The target is bacterial 3-oxoacyl-[acyl-carrier-protein] reductase, FabG.

Target sequence: MELQDQVVFITGGAGGLGRAMCHEFANQGARLIVGYRSNAAGAAALVGELGGDGHSAKEAPVEDSRRLTSLAGEIEAEYGRLDILINNAGITRFVAHNDLDGLDDELIDDIFRTNWRGAFACVRALRPLLGTGAGGLVINISSIAGVTAMGSNIAYCASKAAMNTMTMSLARALAPQIRVVSLSPGLAETDFVTGLDQAWWDEQSQRTPLQRLARPEDVAQAALAVATGLKFSNGCIIAVDGGRPLT

Starting minibinder sequence: KRKLTPEEVQAIRREYYEDMLQAVLRFQEAMDVQDDPDSEEAQQNREEFRERVKHIREKYEKRLQQ

Predicted starting complex, target first:
Amino acid sequence: MELQDQVVFITGGAGGLGRAMCHEFANQGARLIVGYRSNAAGAAALVGELGGDGHSAKEAPVEDSRRLTSLAGEIEAEYGRLDILINNAGITRFVAHNDLDGLDDELIDDIFRTNWRGAFACVRALRPLLGTGAGGLVINISSIAGVTAMGSNIAYCASKAAMNTMTMSLARALAPQIRVVSLSPGLAETDFVTGLDQAWWDEQSQRTPLQRLARPEDVAQAALAVATGLKFSNGCIIAVDGGRPLT
Amino acid sequence: KRKLTPEEVQAIRREYYEDMLQAVLRFQEAMDVQDDPDSEEAQQNREEFRERVKHIREKYEKRLQQ
């Protein structure tokens, strides 16, 4: 297994993308630390579902830098290493882009505190562990919204674009000990959505150059490829969107 | 009052598809960050999405019936 005994910490690990990545990495022999904010039960359930042993769930509200500091101590004490950090946690809320008054300062601050500062704070707290041994990897989960500016609100889009810039800066600053890469997922097909006609889904698939929408597994496979196959890639933003923004 | 041309119908359908795309993207982003898919917050997100889809459909049905 290509990741045998490597320790992987995923923020937002019990959510849709996080769950898919946890399974993909566990199937390669990694020990997963499933980060959660409030869903301790869901994270514990996921730990029980993962292949292999040595997984754990840990409270990781990324907006709480003091907790992230104590969490780094817990990971060191329990695992003695950290090989891969995946910054996947985020927040958003719908505010139409033309509703400038609805995007109030509190929401803007909350979004940046979680989506950008939270990711930065995780790197800040965990880099001592990531920088030991053969070297570490940080994967930042951004979004097509950071490129197209088509997302739930202007601040969310901005936070994802800012995350891509942070990837470039950290990749330079933390070399050669730690690589930093962004994954930029696009529109995904979800079995969860009811009430939409199939013609609409078919149109979105046909507008995508690869003729289908992404799935969480595509993001998980891309993350695994960065860790196992793209070892000379650093400071880049890798799209997982089937070419959708080009149409 | 006149009937819509095929070009006018196509333009209305493009607007429908784009409005629906925005609704779906917002919902996905809200659910992607959802820590607990069975929480009251997740249920509220699903209901808000359902109501938004209904609104979009009604809006564009009316425009196509001109």

All structures here are computed, and each outcome is judged from the modelled interface rather than measured.

## Design 1: E29->H

Looking at E29->H, the predicted binding verdict is unfavorable. E29, in the binder's first helix, hydrogen-bonds to both the backbone and the side chain of target S152 and rests against target G151 and Y156. The histidine variant has no reliably modelled placement, so its contacts cannot be read. A bulky, mostly neutral ring is plausibly a poor substitute for a carboxylate accepting these bonds. The starting design remains the current lead.

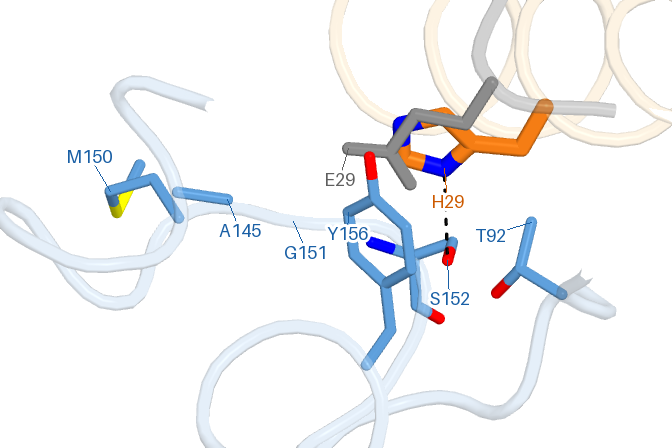
E29->H near target T92, A145, M150, G151, S152 and Y156, with the old side chain gray, the new one orange and target residues blue. Here and below, any dashes link polar atoms that lie close in one sampled model; some don't hold up in repeat predictions, and the text doesn't count them.

## Design 2: V53->M

In silico, the V53->M variant's affinity is on par with the current lead. Valine, in the binder's second helix, touches target L196, whereas methionine finds no consistent partner. Other contacts shift in both directions: binder F49 and R50 reach target F192, for example, while binder M20 leaves target L196. These shifts may offset one another, and valine stays.

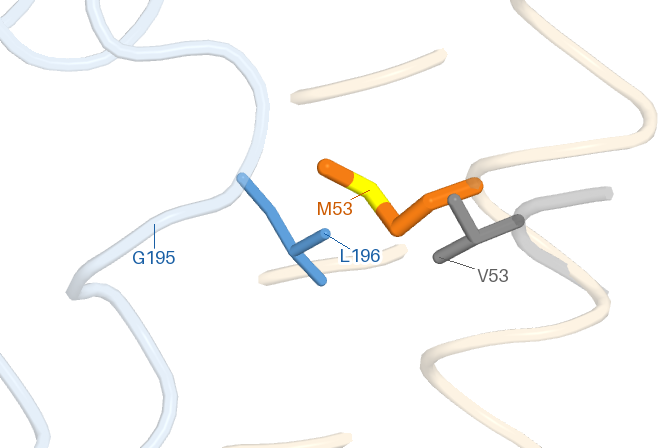
V53->M beside target G195 and L196.

## Design 3: R26->Q

The predicted effect of R26->Q on binding is favorable. Arginine at this first-helix position lies against target F94 and S152. Glutamine keeps those neighbors and also meets target G151, hydrogen-bonding to its backbone, while binder R52 gains contact with target F94. The shorter, neutral amide appears better placed to pair with this loop's main chain. The change is carried forward.

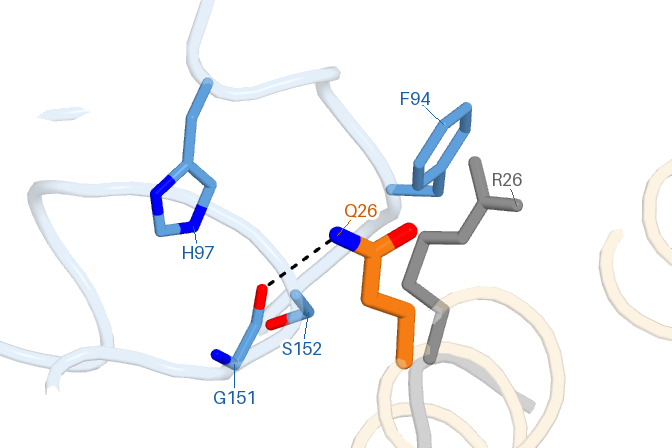
R26->Q among target F94, H97, G151 and S152.

## Design 4: L21->F

With L21->F, the complex is predicted to form as readily as with the current lead. Leucine in the first helix contacts target M150 and W200. Phenylalanine retains W200 but exchanges M150 for target L187 and Q204, and binder L25 also leaves M150, gaining target I144. This largely nonpolar patch seems to accommodate the ring by redistributing contacts, with no net benefit. Leucine stays.

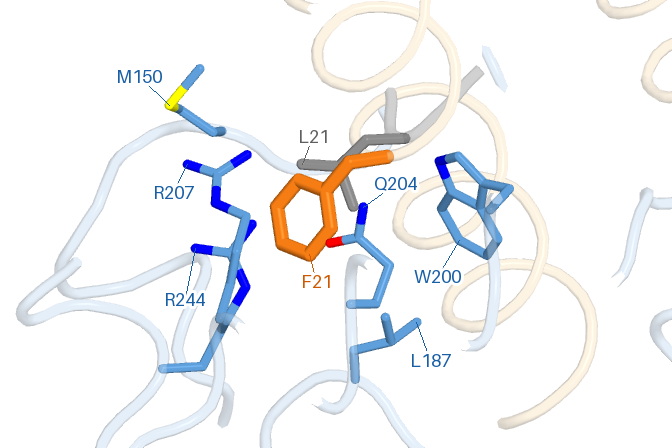
L21->F with target M150, L187, W200, Q204, R207 and R244.

## Design 5: E29->L

For binding to the target, E29->L is predicted to be detrimental. In the current lead, glutamate sits among target G151, S152 and Y156 and hydrogen-bonds to S152. The leucine variant cannot be positioned with confidence. Its side chain cannot form hydrogen bonds, which suggests that nonpolar bulk does not replace the polar pairing here. The change is dropped.

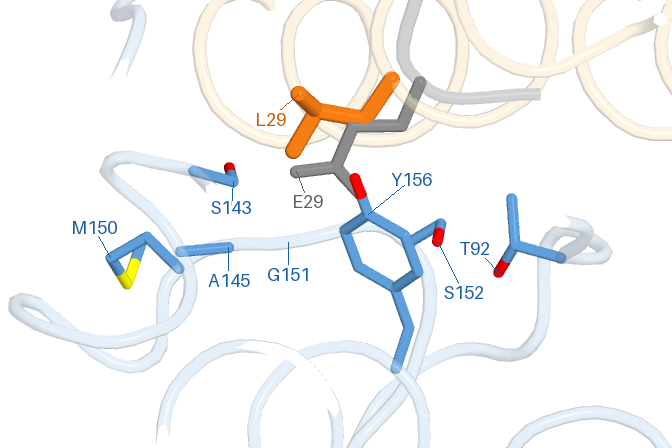
E29->L near target T92, S143, G151, S152 and Y156.

## Design 6: L25->K

Variant L25->K, modelled against the target, shows a loss in affinity. Leucine projects from the first helix onto target M150 and L187, both hydrophobic. The lysine variant yields no trustworthy arrangement to inspect, but a likely cost is placing a charged amine against a surface that cannot compensate for the water it loses. Leucine is retained.

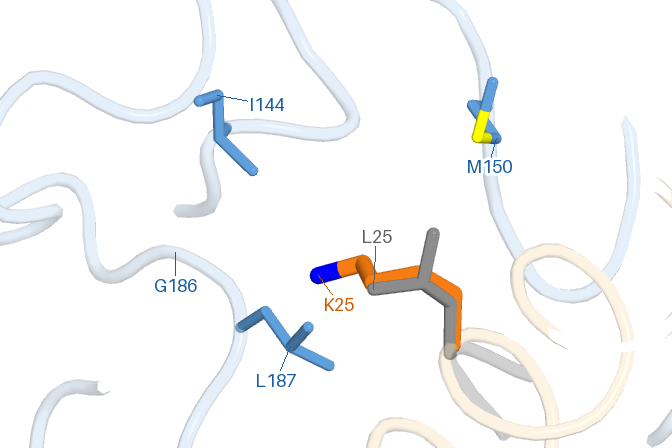
L25->K beside target I144, M150, G186 and L187.

## Design 7: Q28->Y + D36->K

Looking at Q28->Y + D36->K, the predicted binding verdict is strongly unfavorable. Binder Q28, in the first helix, hydrogen-bonds to the backbone of target A188 and touches target F192. Binder D36, in the loop between the helices, contacts target N39. Neither replacement can be placed reliably. Tyrosine may be too large for the glutamine's site, and the charge reversal may disturb the loop, but the blame cannot be assigned to either alone. Both changes are dropped.

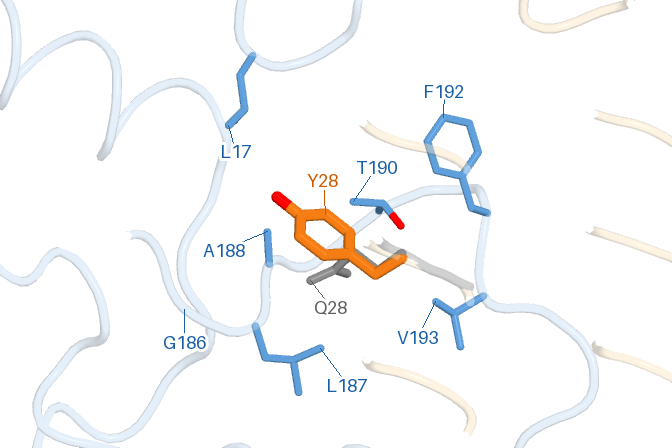
Q28->Y among target L17, G186, L187, A188, T190, F192 and V193.

## Design 8: E29->D

In silico, the E29->D variant's affinity improves over the current lead. Aspartate preserves the hydrogen bonds to the backbone and side chain of target S152 and still touches target Y156, giving up only target G151. No added contact accounts for the gain. One possibility is that the shorter side chain presents the same carboxylate with less strain or less flexibility to lose on binding. This design becomes the current lead, carrying Q26 and D29.

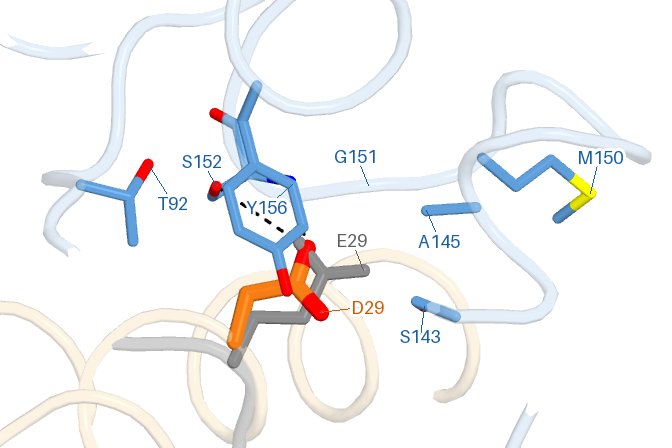
E29->D near target T92, S143, G151, S152 and Y156.

## Design 9: Q22->W

The computed effect of Q22->W on binding is favorable. Glutamine at this first-helix position only grazes target M150. Tryptophan settles against that methionine and extends to target H97. A broad indole suits both a sulfur-containing side chain and a histidine ring, so the gain probably comes from covering an underused surface. W22 joins the current lead.

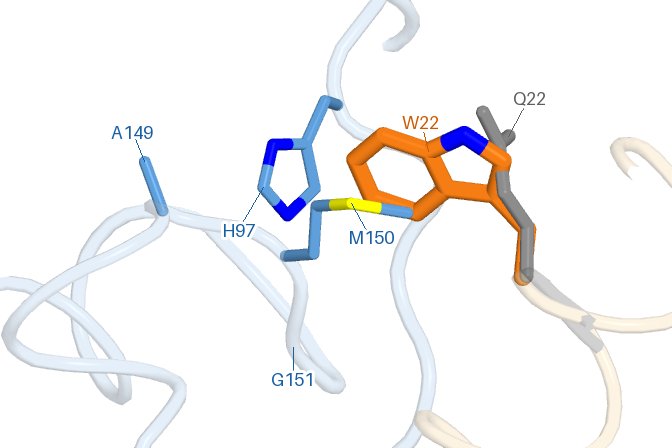
Q22->W with target H97, A149, M150 and G151.

## Design 10: Y17->F

With Y17->F, the complex is expected to form as readily as before. Both rings reach from the first helix to target W200 and E203. The hydrogen bond to W200 comes from the binder's backbone, so it survives the change. The tyrosine hydroxyl appears to contribute little, and the current lead keeps Y17.

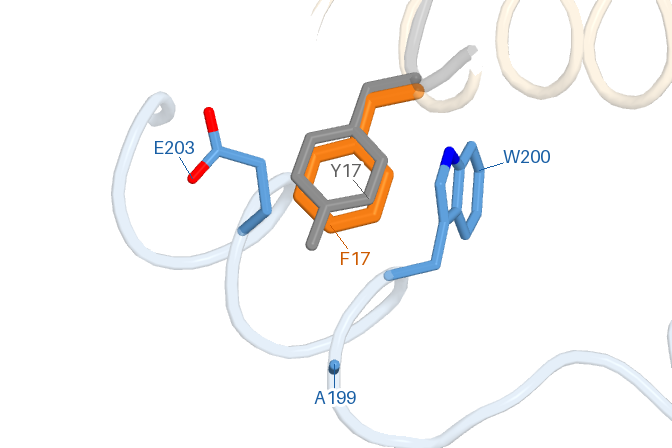
Y17->F beside target A199, W200 and E203.

## Design 11: D35->Y

For binding to the target, D35->Y is predicted to be highly detrimental. This aspartate in the binder's loop hydrogen-bonds to the backbone of target R37, S38 and N39 and to the S38 side chain, while its own backbone bonds to N39. Tyrosine loses that network, instead touching target R37 and A89 and bonding to the backbone of target V62. Binder D36 gains a bond to target N39. These new interactions apparently cannot replace a compact carboxylate cradled by a loop's hydrogen-bond donors. Aspartate stays.

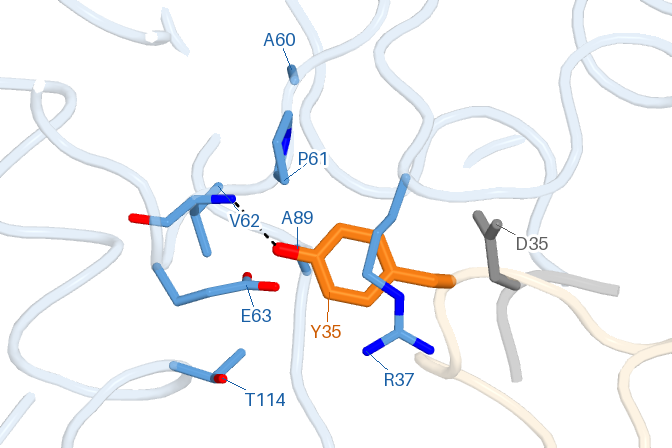
D35->Y near target R37, A60, P61, V62, E63, A89 and T114.

## Design 12: E18->N

Variant E18->N, modelled against the target, shows essentially no change in affinity. The first-helix glutamate forms a salt bridge with target R207, while asparagine makes no lasting target contact. Elsewhere, binder F49 gains target L196. The salt bridge may be worth little in competition with water, or the added nonpolar contact may balance its loss. The change is not adopted.

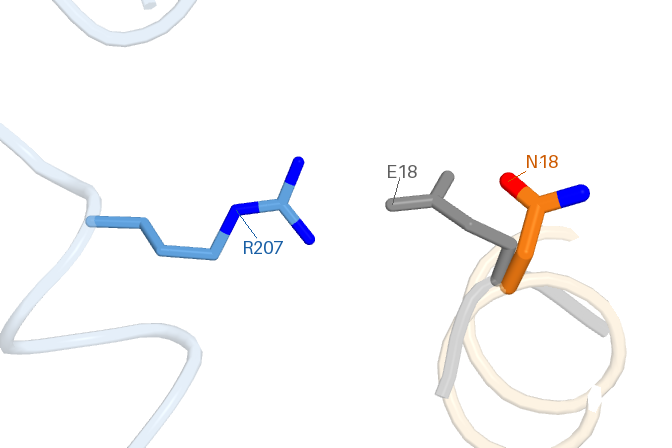
E18->N beside target R207.

## Design 13: V53->I

In silico, the V53->I variant's affinity is level with the current lead. Isoleucine keeps valine's contact with target L196 and adds target G195, and binder V24 also reaches L196. Since methionine is neutral here too, despite losing the direct contact, this second-helix position seems to have little influence among the hydrophobic residues tried. Valine remains.

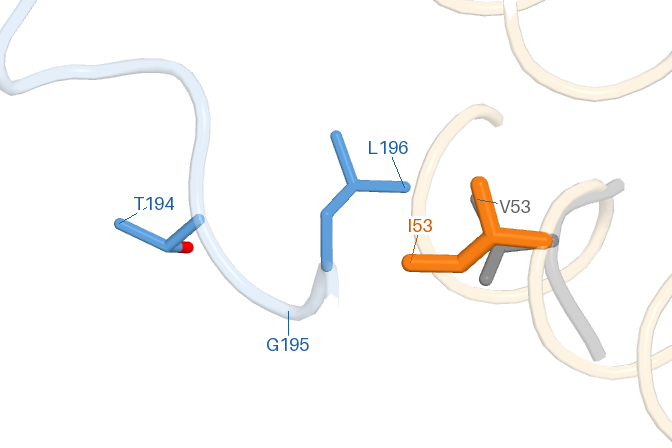
V53->I with target T194, G195 and L196.

## Design 14: D29->T

The predicted effect of D29->T on binding is detrimental. Threonine still bonds to the backbone of target S152 and touches target Y156, but loses the bond to the serine's side chain. Binder Q26 also switches its backbone partners, from target G151 to target V95 and S152. Together with the histidine and leucine results, this suggests that position 29 needs a carboxylate engaging both parts of S152. Aspartate is kept.

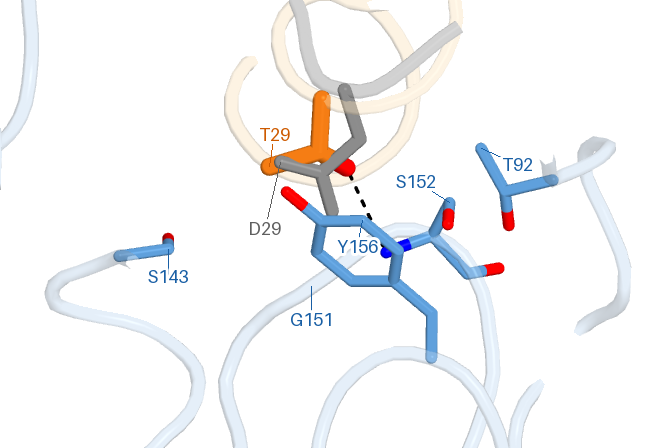
D29->T among target T92, S143, G151, S152 and Y156.

## Design 15: F49->K

With F49->K, the complex is predicted to form less readily. Phenylalanine in the second helix rests on target V193, whereas lysine only brushes target F192 and V193. Binder F27 loses its own contact with V193 as well. The ring probably both covers this hydrophobic spot and supports nearby binder side chains, roles a flexible, charged residue fills poorly. F49 stays.

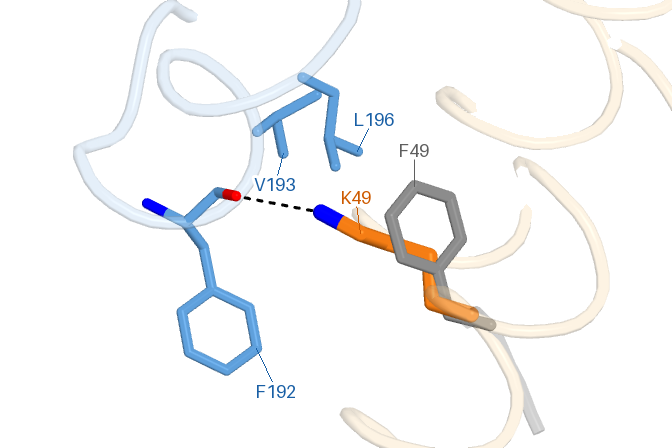
F49->K beside target F192, V193 and L196.

## Design 16: V33->I

For binding to the target, V33->I is computed to be detrimental. Valine, near the end of the first helix, fits against target G90 and I91. Isoleucine keeps both and adds target T92, so the contacts alone do not explain the decline. The extra carbon may crowd a close approach to the target loop. Valine is retained.

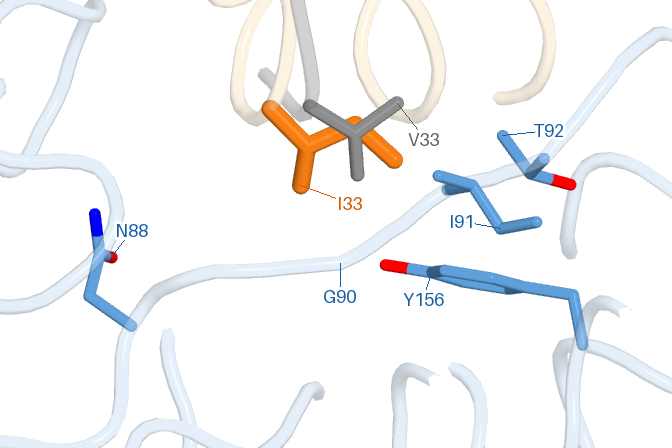
V33->I near target N88, G90, I91, T92 and Y156.

## Design 17: M20->L + A30->L

Variant M20->L + A30->L, modelled against the target, shows a gain in affinity. Both positions lie in the first helix. Binder L20 touches target L196 and W200, just as methionine does. At position 30, alanine scarcely reaches target T92, while leucine lies against T92 and target R93. Binder F27 loses contact with target F192. The longer reach of L30 is a plausible source of the gain, but L20 may also fit better, and neither is tested alone. Both changes are kept.

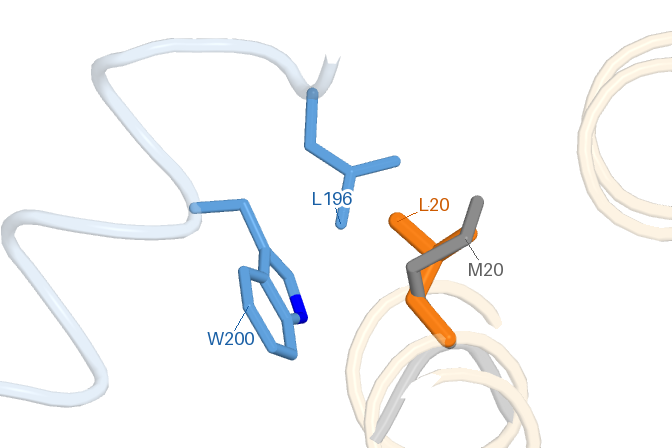
M20->L with target L196 and W200.

## The final design and what FabG favors

The best design overall is design 17: KRKLTPEEVQAIRREYYEDLLWAVLQFQDLMDVQDDPDSEEAQQNREEFRERVKHIREKYEKRLQQ

It carries M20->L + Q22->W + R26->Q + E29->D + A30->L. It is predicted to bind far better than the starting design, and its interface is modelled with confidence.

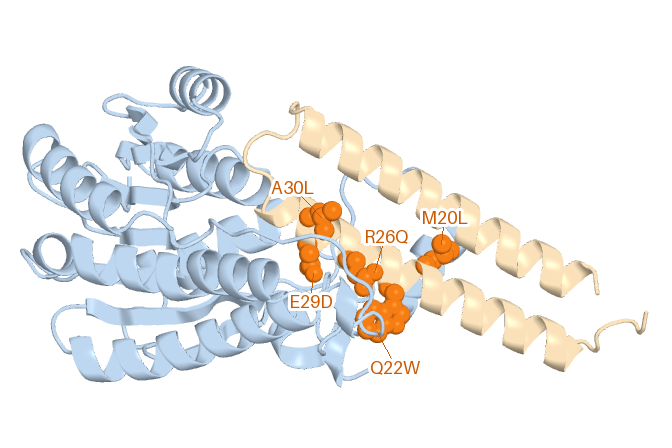
The final complex, with the target pale blue, the binder pale orange and side chains that differ from the start shown as orange spheres.

The predictions favor compact polar side chains that pair with the backbone of FabG's loops. Binder D35 anchors to target R37, S38 and N39, and binder D29 to target S152, where aspartate is the best residue tried. Glutamine at binder position 26 bonds to target G151. Binder Q28 bonds to target G186 and A188 and looks worth preserving, although it is never changed alone.

Around these anchors, the predictions favor hydrophobic coverage: binder W22 on target H97 and M150, binder L25 on target M150 and L187, binder F49 on target V193, and the small binder V33 on target G90 and I91. Leucines at binder positions 20 and 30 are favored as a pair. Binder positions 17, 18, 21 and 53 tolerate the changes tried without predicted benefit.

The changes to avoid, by these predictions, are removing the carboxylate at binder position 29, placing lysine at 25 or 49, and enlarging V33 to isoleucine. The largest predicted penalties come from D35->Y and from Q28->Y + D36->K, both of which replace a side chain that hydrogen-bonds to the target's backbone.